# Designing a minibinder for a DUF4426 domain

An exposed β-sheet poses a mixed chemical problem. A binder has to cover nonpolar side chains while finding hydrogen-bond partners for the polar groups it shields from water. The site here is a set of strands bordered by loops and helical residues, on a DUF4426 domain-containing protein from Saccharospirillaceae. None of these binders has been made or assayed, so every structure and outcome is a prediction.

Target sequence: MMFISTRNALCTMALLLTCLSSGALAQSGQRQVHGPWEAHYIVLPTTALQPEIAARNGITRSNNMAFINISILDGRETPAMPHPATLSGQSLNLVGQPISLEFRTITEGQAIYHIAVFRFSHRETLRFQLNFQPEGDSRSYALRFSQAVYREDRP

Starting minibinder, 75 residues: MIEVEIKEEDGIVIYILRGKNLTLYVYYNPETGKIRVKARPNEDSTGEDEEEELEELLEVAKRYFMSGALKLEND

Each mutant is built from, and compared with, the best design so far, called the parent. Edits are always in the binder, and target residues are identified as such.

## 1. E8→M and Y15→H

With E8→M and Y15→H, predicted binding is much weaker. In the parent, E8 on strand 1 grazes target S28 and G29, while Y15 on strand 2 rests against target H40 and hydrogen-bonds to it. Histidine may be too short to do the same, but the mutant cannot be placed reliably, and neither edit is isolated.

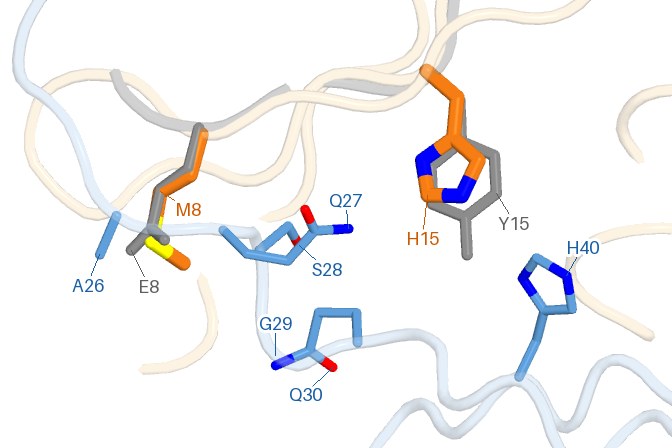
E8→M and Y15→H laid onto the parent's pose, with old side chains gray, new ones orange and target residues, including S28, G29 and H40, blue. In every panel, a dashed line is a polar contact in that particular model; a bond that most other predictions lack is treated as absent in the text.

## 2. I35→V

The I35→V mutant outperforms the parent in silico. This strand 4 residue loses a methylene group but still leans on target L44, while binder Y15 loses its hold on target H40. The smaller side chain may fit more comfortably, though the contacts do not explain the gain. V35 is carried forward.

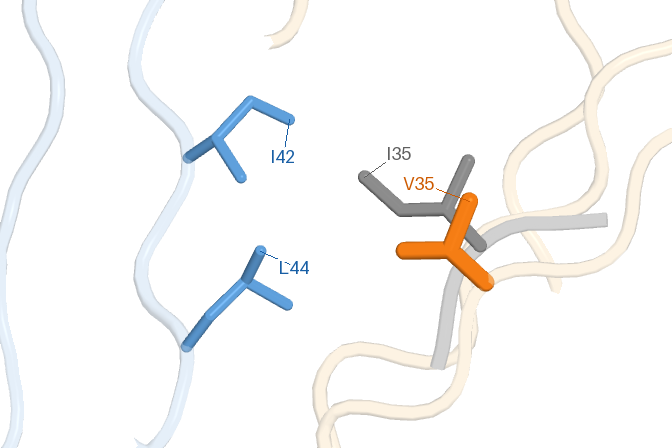
I35→V beside target I42 and L44.

## 3. R63→E and F65→L

R63→E with F65→L makes the design far less likely to bind, by the model. The parent's R63, on the helix, lies against target L73 and P82 and hydrogen-bonds to the target backbone at P79 and A80. Binder F65, in the following loop, covers target I42. The mutant has no dependable pose. Charge reversal could undo the arginine's bonds, and leucine offers less surface than phenylalanine, so either edit may be responsible.

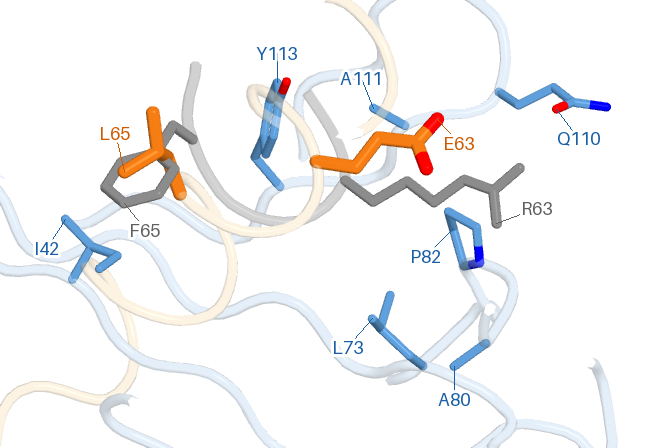
R63→E and F65→L laid onto the parent's pose, near target I42, L73, A80 and P82.

## 4. M66→F

M66→F leaves predicted binding about the same. The loop methionine sits among target L49, N57, I59, F67 and Y113. Phenylalanine also reaches target I53 and N69, with a backbone hydrogen bond to the latter. Elsewhere, binder Y15 and Y64 gain hydrogen bonds while R63 loses some, so the changes may cancel. The parent stays.

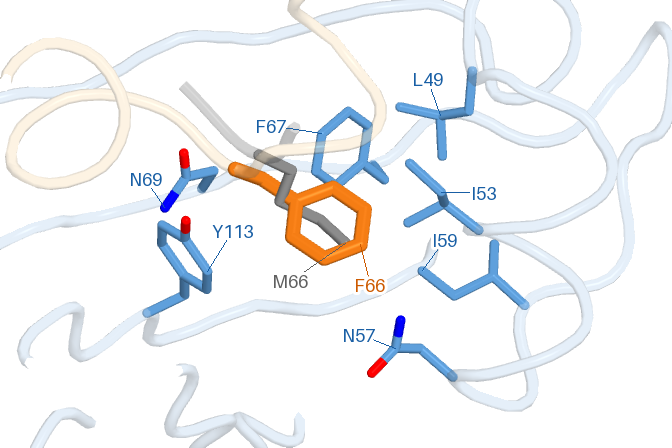
M66→F among target L49, I53, N57, I59, F67, N69 and Y113.

## 5. V13→A and S67→P

The predicted effect of V13→A with S67→P is strongly negative. On strand 2, alanine touches target G29 where valine touched target Q30. In the loop, S67 hydrogen-bonds to target E108 through both backbone and side chain, whereas proline only rests on target Y113. Proline has neither a hydroxyl nor an amide hydrogen, a plausible cause, although V13→A may contribute.

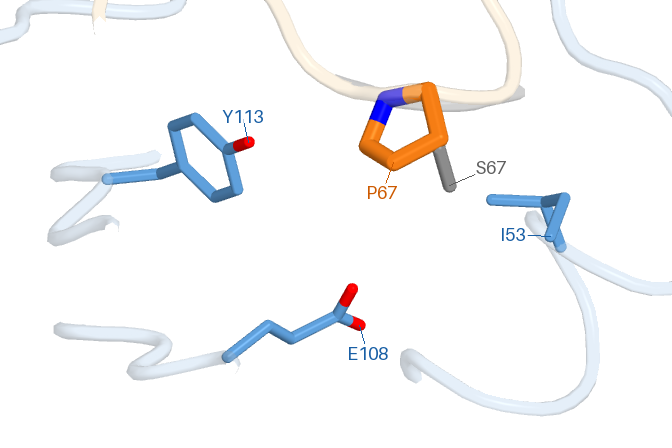
S67→P near target I53, E108 and Y113.

## 6. K7→R and R63→G

The modelled interaction gets much weaker with K7→R and R63→G. On strand 1, K7 only brushes target S28, and arginine finds no lasting partner. Glycine gives up R63's contacts with target L73, P79, A80 and P82, and merely skims target S71 and Y113. It also tends to destabilize helices, making it the likelier culprit.

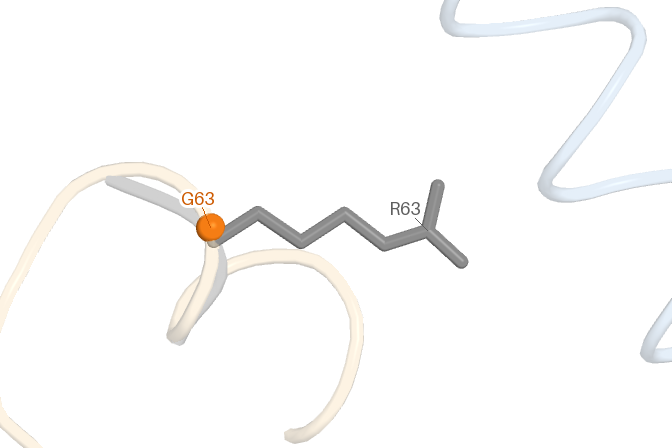
R63→G with the parent laid onto the new pose, and no target residue near enough to draw.

## 7. R18→M

R18→M is roughly neutral in silico. Neither side chain at this strand 2 position stays in touch with the target, which probably explains why removing the charge matters so little. The edit is not kept.

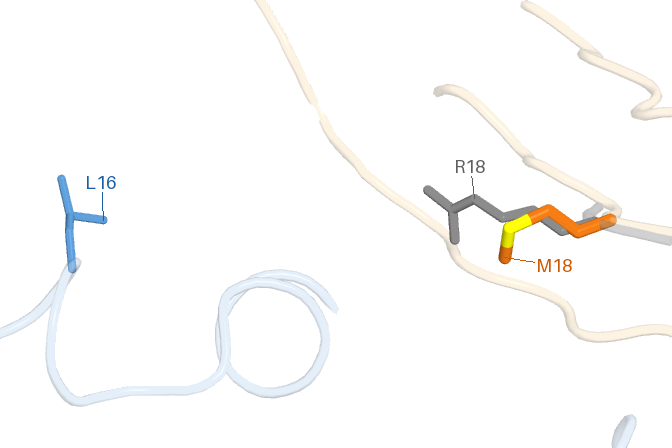
R18→M with target L16.

## 8. V35→A and R40→K

A mutant carrying V35→A and R40→K underperforms in silico. Both edits are on strand 4, where binder position 40 has no steady contact before or after. Alanine no longer reaches target L44, and hydrogen bonds from binder Y28 to target Q147 and from the binder's S67 backbone to target E108 disappear. Together with mutant 2, this suggests a size optimum near valine.

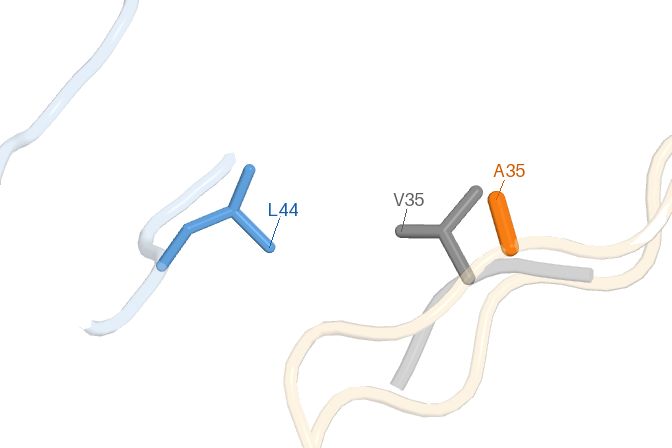
V35→A beside target L44.

## 9. M66→P

Predicted binding is weaker with M66→P. Proline touches target I42, F67 and N69 but abandons target L49, N57, I59 and Y113, and binder S67 loses its backbone bond to target E108. Hydrogen bonds gained by binder Y15 and R63 do not compensate. A short, rigid residue probably fills this largely nonpolar pocket poorly.

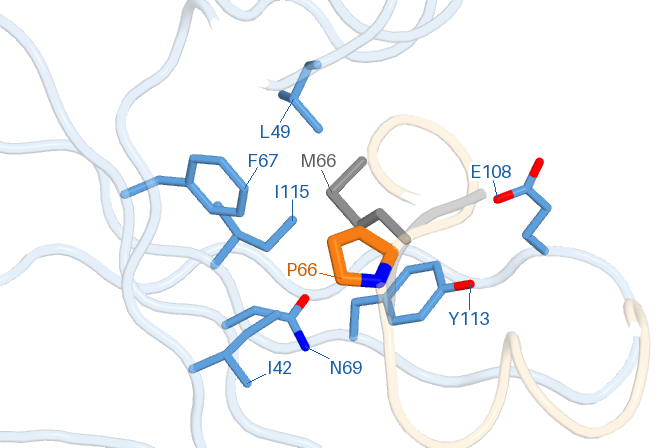
M66→P among target I42, L49, F67, N69 and Y113.

## 10. S67→P and K71→H

Combining S67→P with K71→H has a large negative predicted effect. Proline lies against target E108 and Y113 without serine's hydrogen bonds, and binder M66 slips off target N57. Farther along the loop, lysine and histidine both only graze the target around Q50. S67→P now appears in two heavy losses with different companions, which points toward the proline without isolating it.

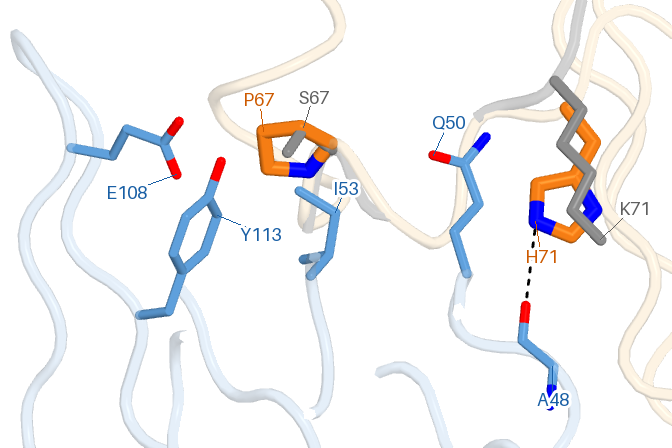
S67→P and K71→H near target A48, Q50, E108 and Y113.

## 11. P30→L and R63→Y

With P30→L and R63→Y, the modelled interaction gets stronger. At binder loop position 30, contact moves from target Q147 to target Q30. Y63 keeps the backbone bond to target S71, lies against target M81, P82 and A111, and hydrogen-bonds to target Q110 in place of the target's P79 and A80 backbone. Like arginine, tyrosine pairs a broad surface with a polar tip, which may suit these target loops. The credit cannot be divided, and both edits enter the parent.

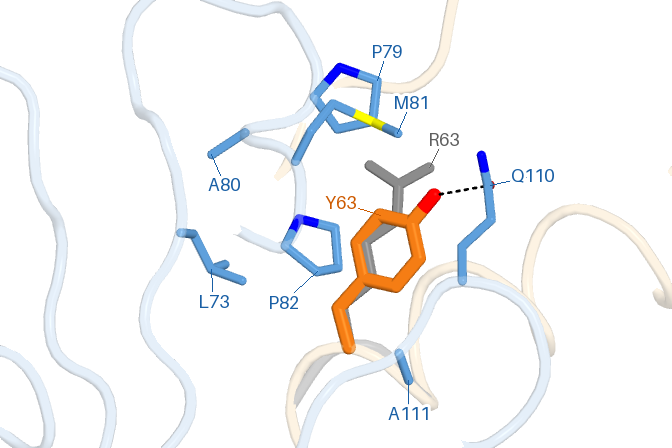
R63→Y among target L73, P79, A80, M81, P82, Q110 and A111.

## 12. M66→F

On the new parent, M66→F makes no appreciable difference to predicted binding. The ring adds target I53 and F67 to methionine's contacts, and its backbone bonds to target N69. Meanwhile, target Y113 loses hydrogen bonds to the backbone of binder K62 and F65 and finds binder S67 instead. This again looks like an even trade, and M66 stays.

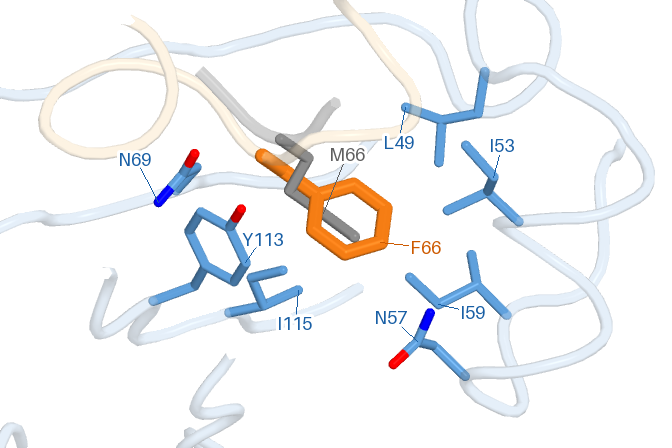
M66→F among target L49, I53, N57, N69, Y113 and I115.

## 13. L72→V

By the model, the L72→V mutant is about as likely to bind as the parent. Neither residue at this loop position holds on to the target, and the rearrangements elsewhere, including a bond from the binder's E31 backbone to target Y150, bring no net gain. The parent is retained.

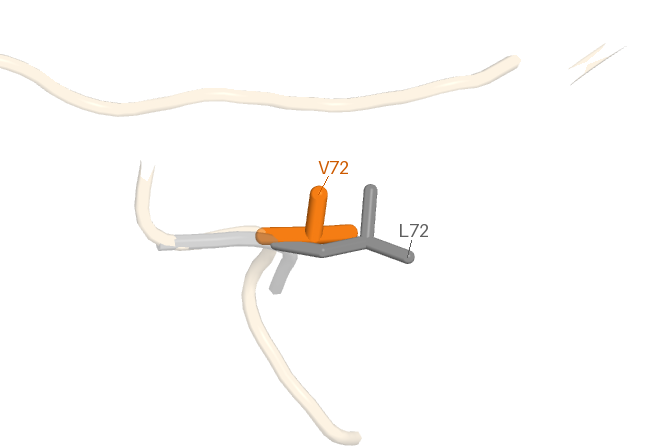
L72→V, with no target residue close enough to show.

## 14. V4→E

The predicted effect of V4→E is negative. Valine on strand 1 makes only glancing contact with target P79. Glutamate forms a salt bridge with target R31 but also approaches the like charge of target E38. Repulsion, the cost of shedding water, or the loss of a good strand-forming residue could outweigh the new ion pair.

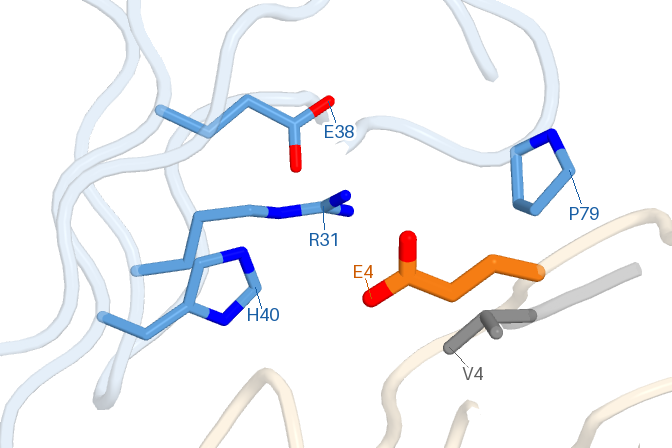
V4→E near target R31, E38, H40 and P79.

## 15. V60→S and Y63→F

The mutant with V60→S and Y63→F underperforms by a wide margin in silico. Serine loses valine's nonpolar contact with target P79. Phenylalanine still meets target P82 and A111 but, lacking the hydroxyl, makes no bond to target Q110. The binder shifts, taking its M1 off target T78 and breaking its F65 backbone bond to target Y113. Either edit could have loosened the helix's seating.

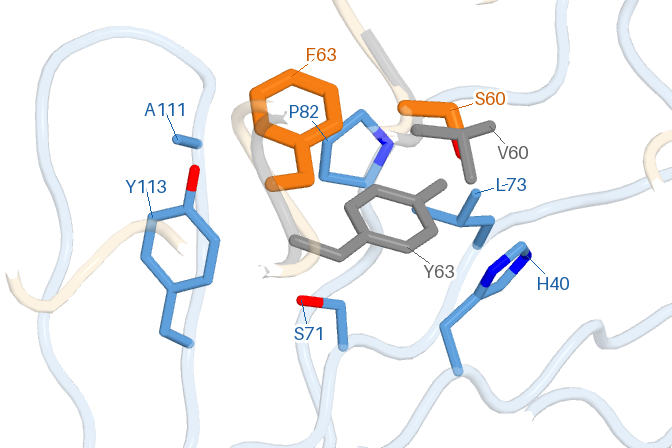
V60→S and Y63→F with the parent laid onto the new pose, near target S71, P82, A111 and Y113.

## 16. Y28→I and K62→F

Y28→I with K62→F leaves the modelled interaction about as strong as before. Y28, on strand 3, touches target Q30, I42 and L44 and hydrogen-bonds to target Q147 and the target's V43 backbone. Isoleucine retains only target I42. On the helix, F62 keeps lysine's backbone bond to target Y113. The pose moves and binder K71 settles against target Q50, but the contacts hardly explain why the losses are tolerated. Neither edit is kept.

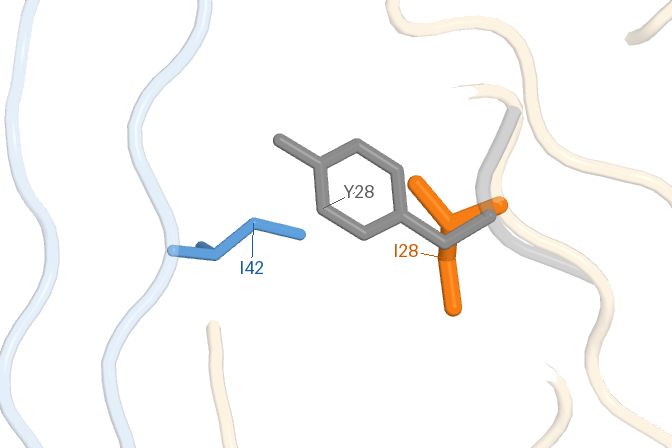
Y28→I beside target I42, with the parent laid onto the new pose.

## 17. E31→A and F65→M

The predicted effect of E31→A with F65→M is neutral. Both loop positions keep a partner: alanine still meets target Y150, and methionine covers target I42 while reaching target Q30. Binder position 65 loses its backbone bond to target Y113, perhaps offset by new contacts from binder Y63, M66 and K71. The parent is unchanged.

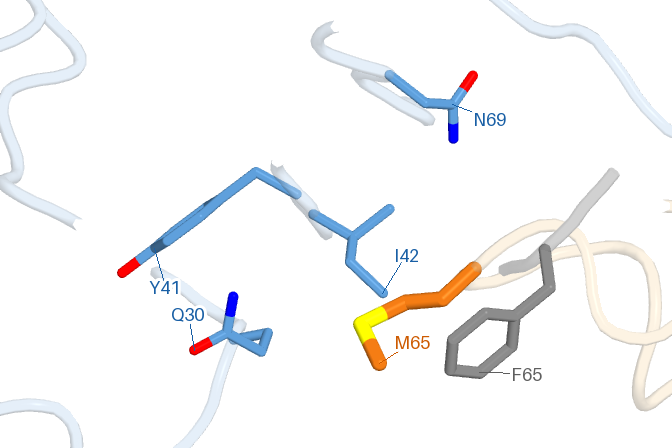
F65→M near target Q30, Y41, I42 and N69.

## 18. Y15→R and M66→F

Predicted binding is stronger with Y15→R and M66→F. Where Y15 only skims the target, arginine hydrogen-bonds to target H40 and the target backbone at G29 and Q30. Binder I6, E8 and V13 also engage target G29. F66 spreads onto target I53, I106 and E108 and bonds through its backbone to target N69, while binder Y63 loses its bond to target S71.

M66→F alone is neutral on this same parent, so the gain appears to depend on arginine's long reach and hydrogen-bond donors, alone or in concert with the ring. Both edits are carried forward.

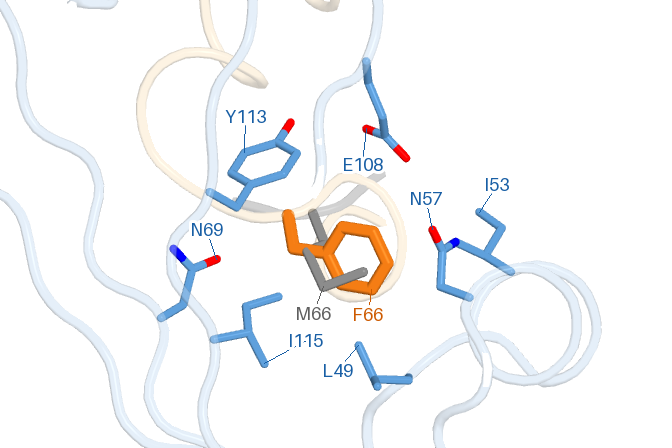
M66→F among target L49, I53, N57, N69, E108, Y113 and I115.

## 19. Y28→M

Y28→M makes the design less likely to bind, by the model. Methionine keeps only target I42 and loses tyrosine's hydrogen bonds. The binder moves, and its I6, V13 and R15 let go of target G29. Since isoleucine is tolerated in mutant 16, alongside K62→F, the cost may come from disturbing these newer contacts more than from a strict need for tyrosine. The parent stands.

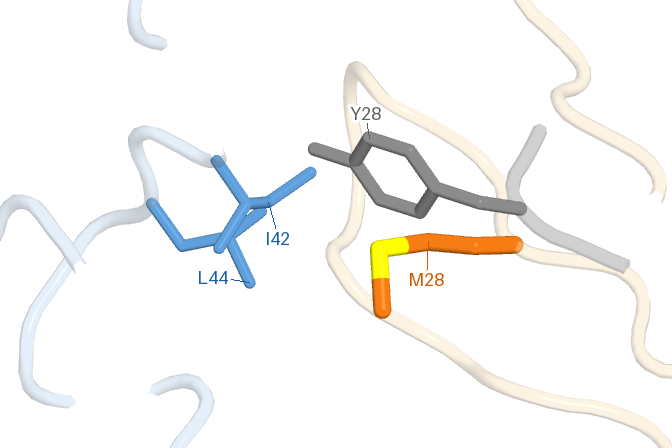
Y28→M near target I42 and L44, with the parent laid onto the new pose.

## The resulting design

Mutant 18 is the best overall, with much stronger predicted binding than the start and a confidently modelled interface. It carries Y15→R, P30→L, I35→V, R63→Y and M66→F.

Final sequence: MIEVEIKEEDGIVIRILRGKNLTLYVYYNLETGKVRVKARPNEDSTGEDEEEELEELLEVAKYYFFSGALKLEND

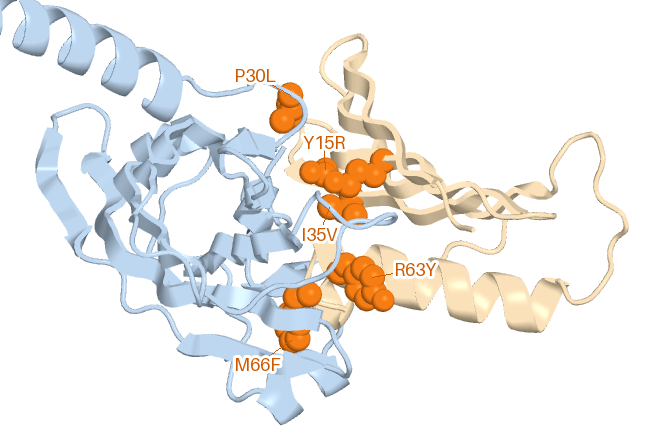
The whole final complex, with the target pale blue, the binder pale orange and side chains that differ from the start as orange spheres.

## What this target wants from a binder

On the binder's sheet, the predictions favor a long hydrogen-bond donor, arginine, at position 15, facing target G29, Q30 and H40. Position 35 does best with compact, nonpolar valine against target L44. Tyrosine at 28 combines nonpolar coverage with hydrogen bonds, although its importance seems to depend on the rest of the design.

On the helix and following loop, they favor a large side chain with a polar tip at 63, with tyrosine in the best design, and a nonpolar residue at 60 against target P79. Position 65 appears to accept phenylalanine or methionine over target I42, and either fills the pocket at 66. Position 67 is best left as serine, able to donate hydrogen bonds to target E108. Binder positions 18 and 72 lack steady contacts and tolerate the edits tried.

The predictions argue against proline at 66, glutamate at 4 and methionine at 28. With less certainty, because these edits come in pairs, they also disfavor proline at 67, alanine at 35, serine at 60, histidine at 15, and glutamate, glycine or phenylalanine at 63.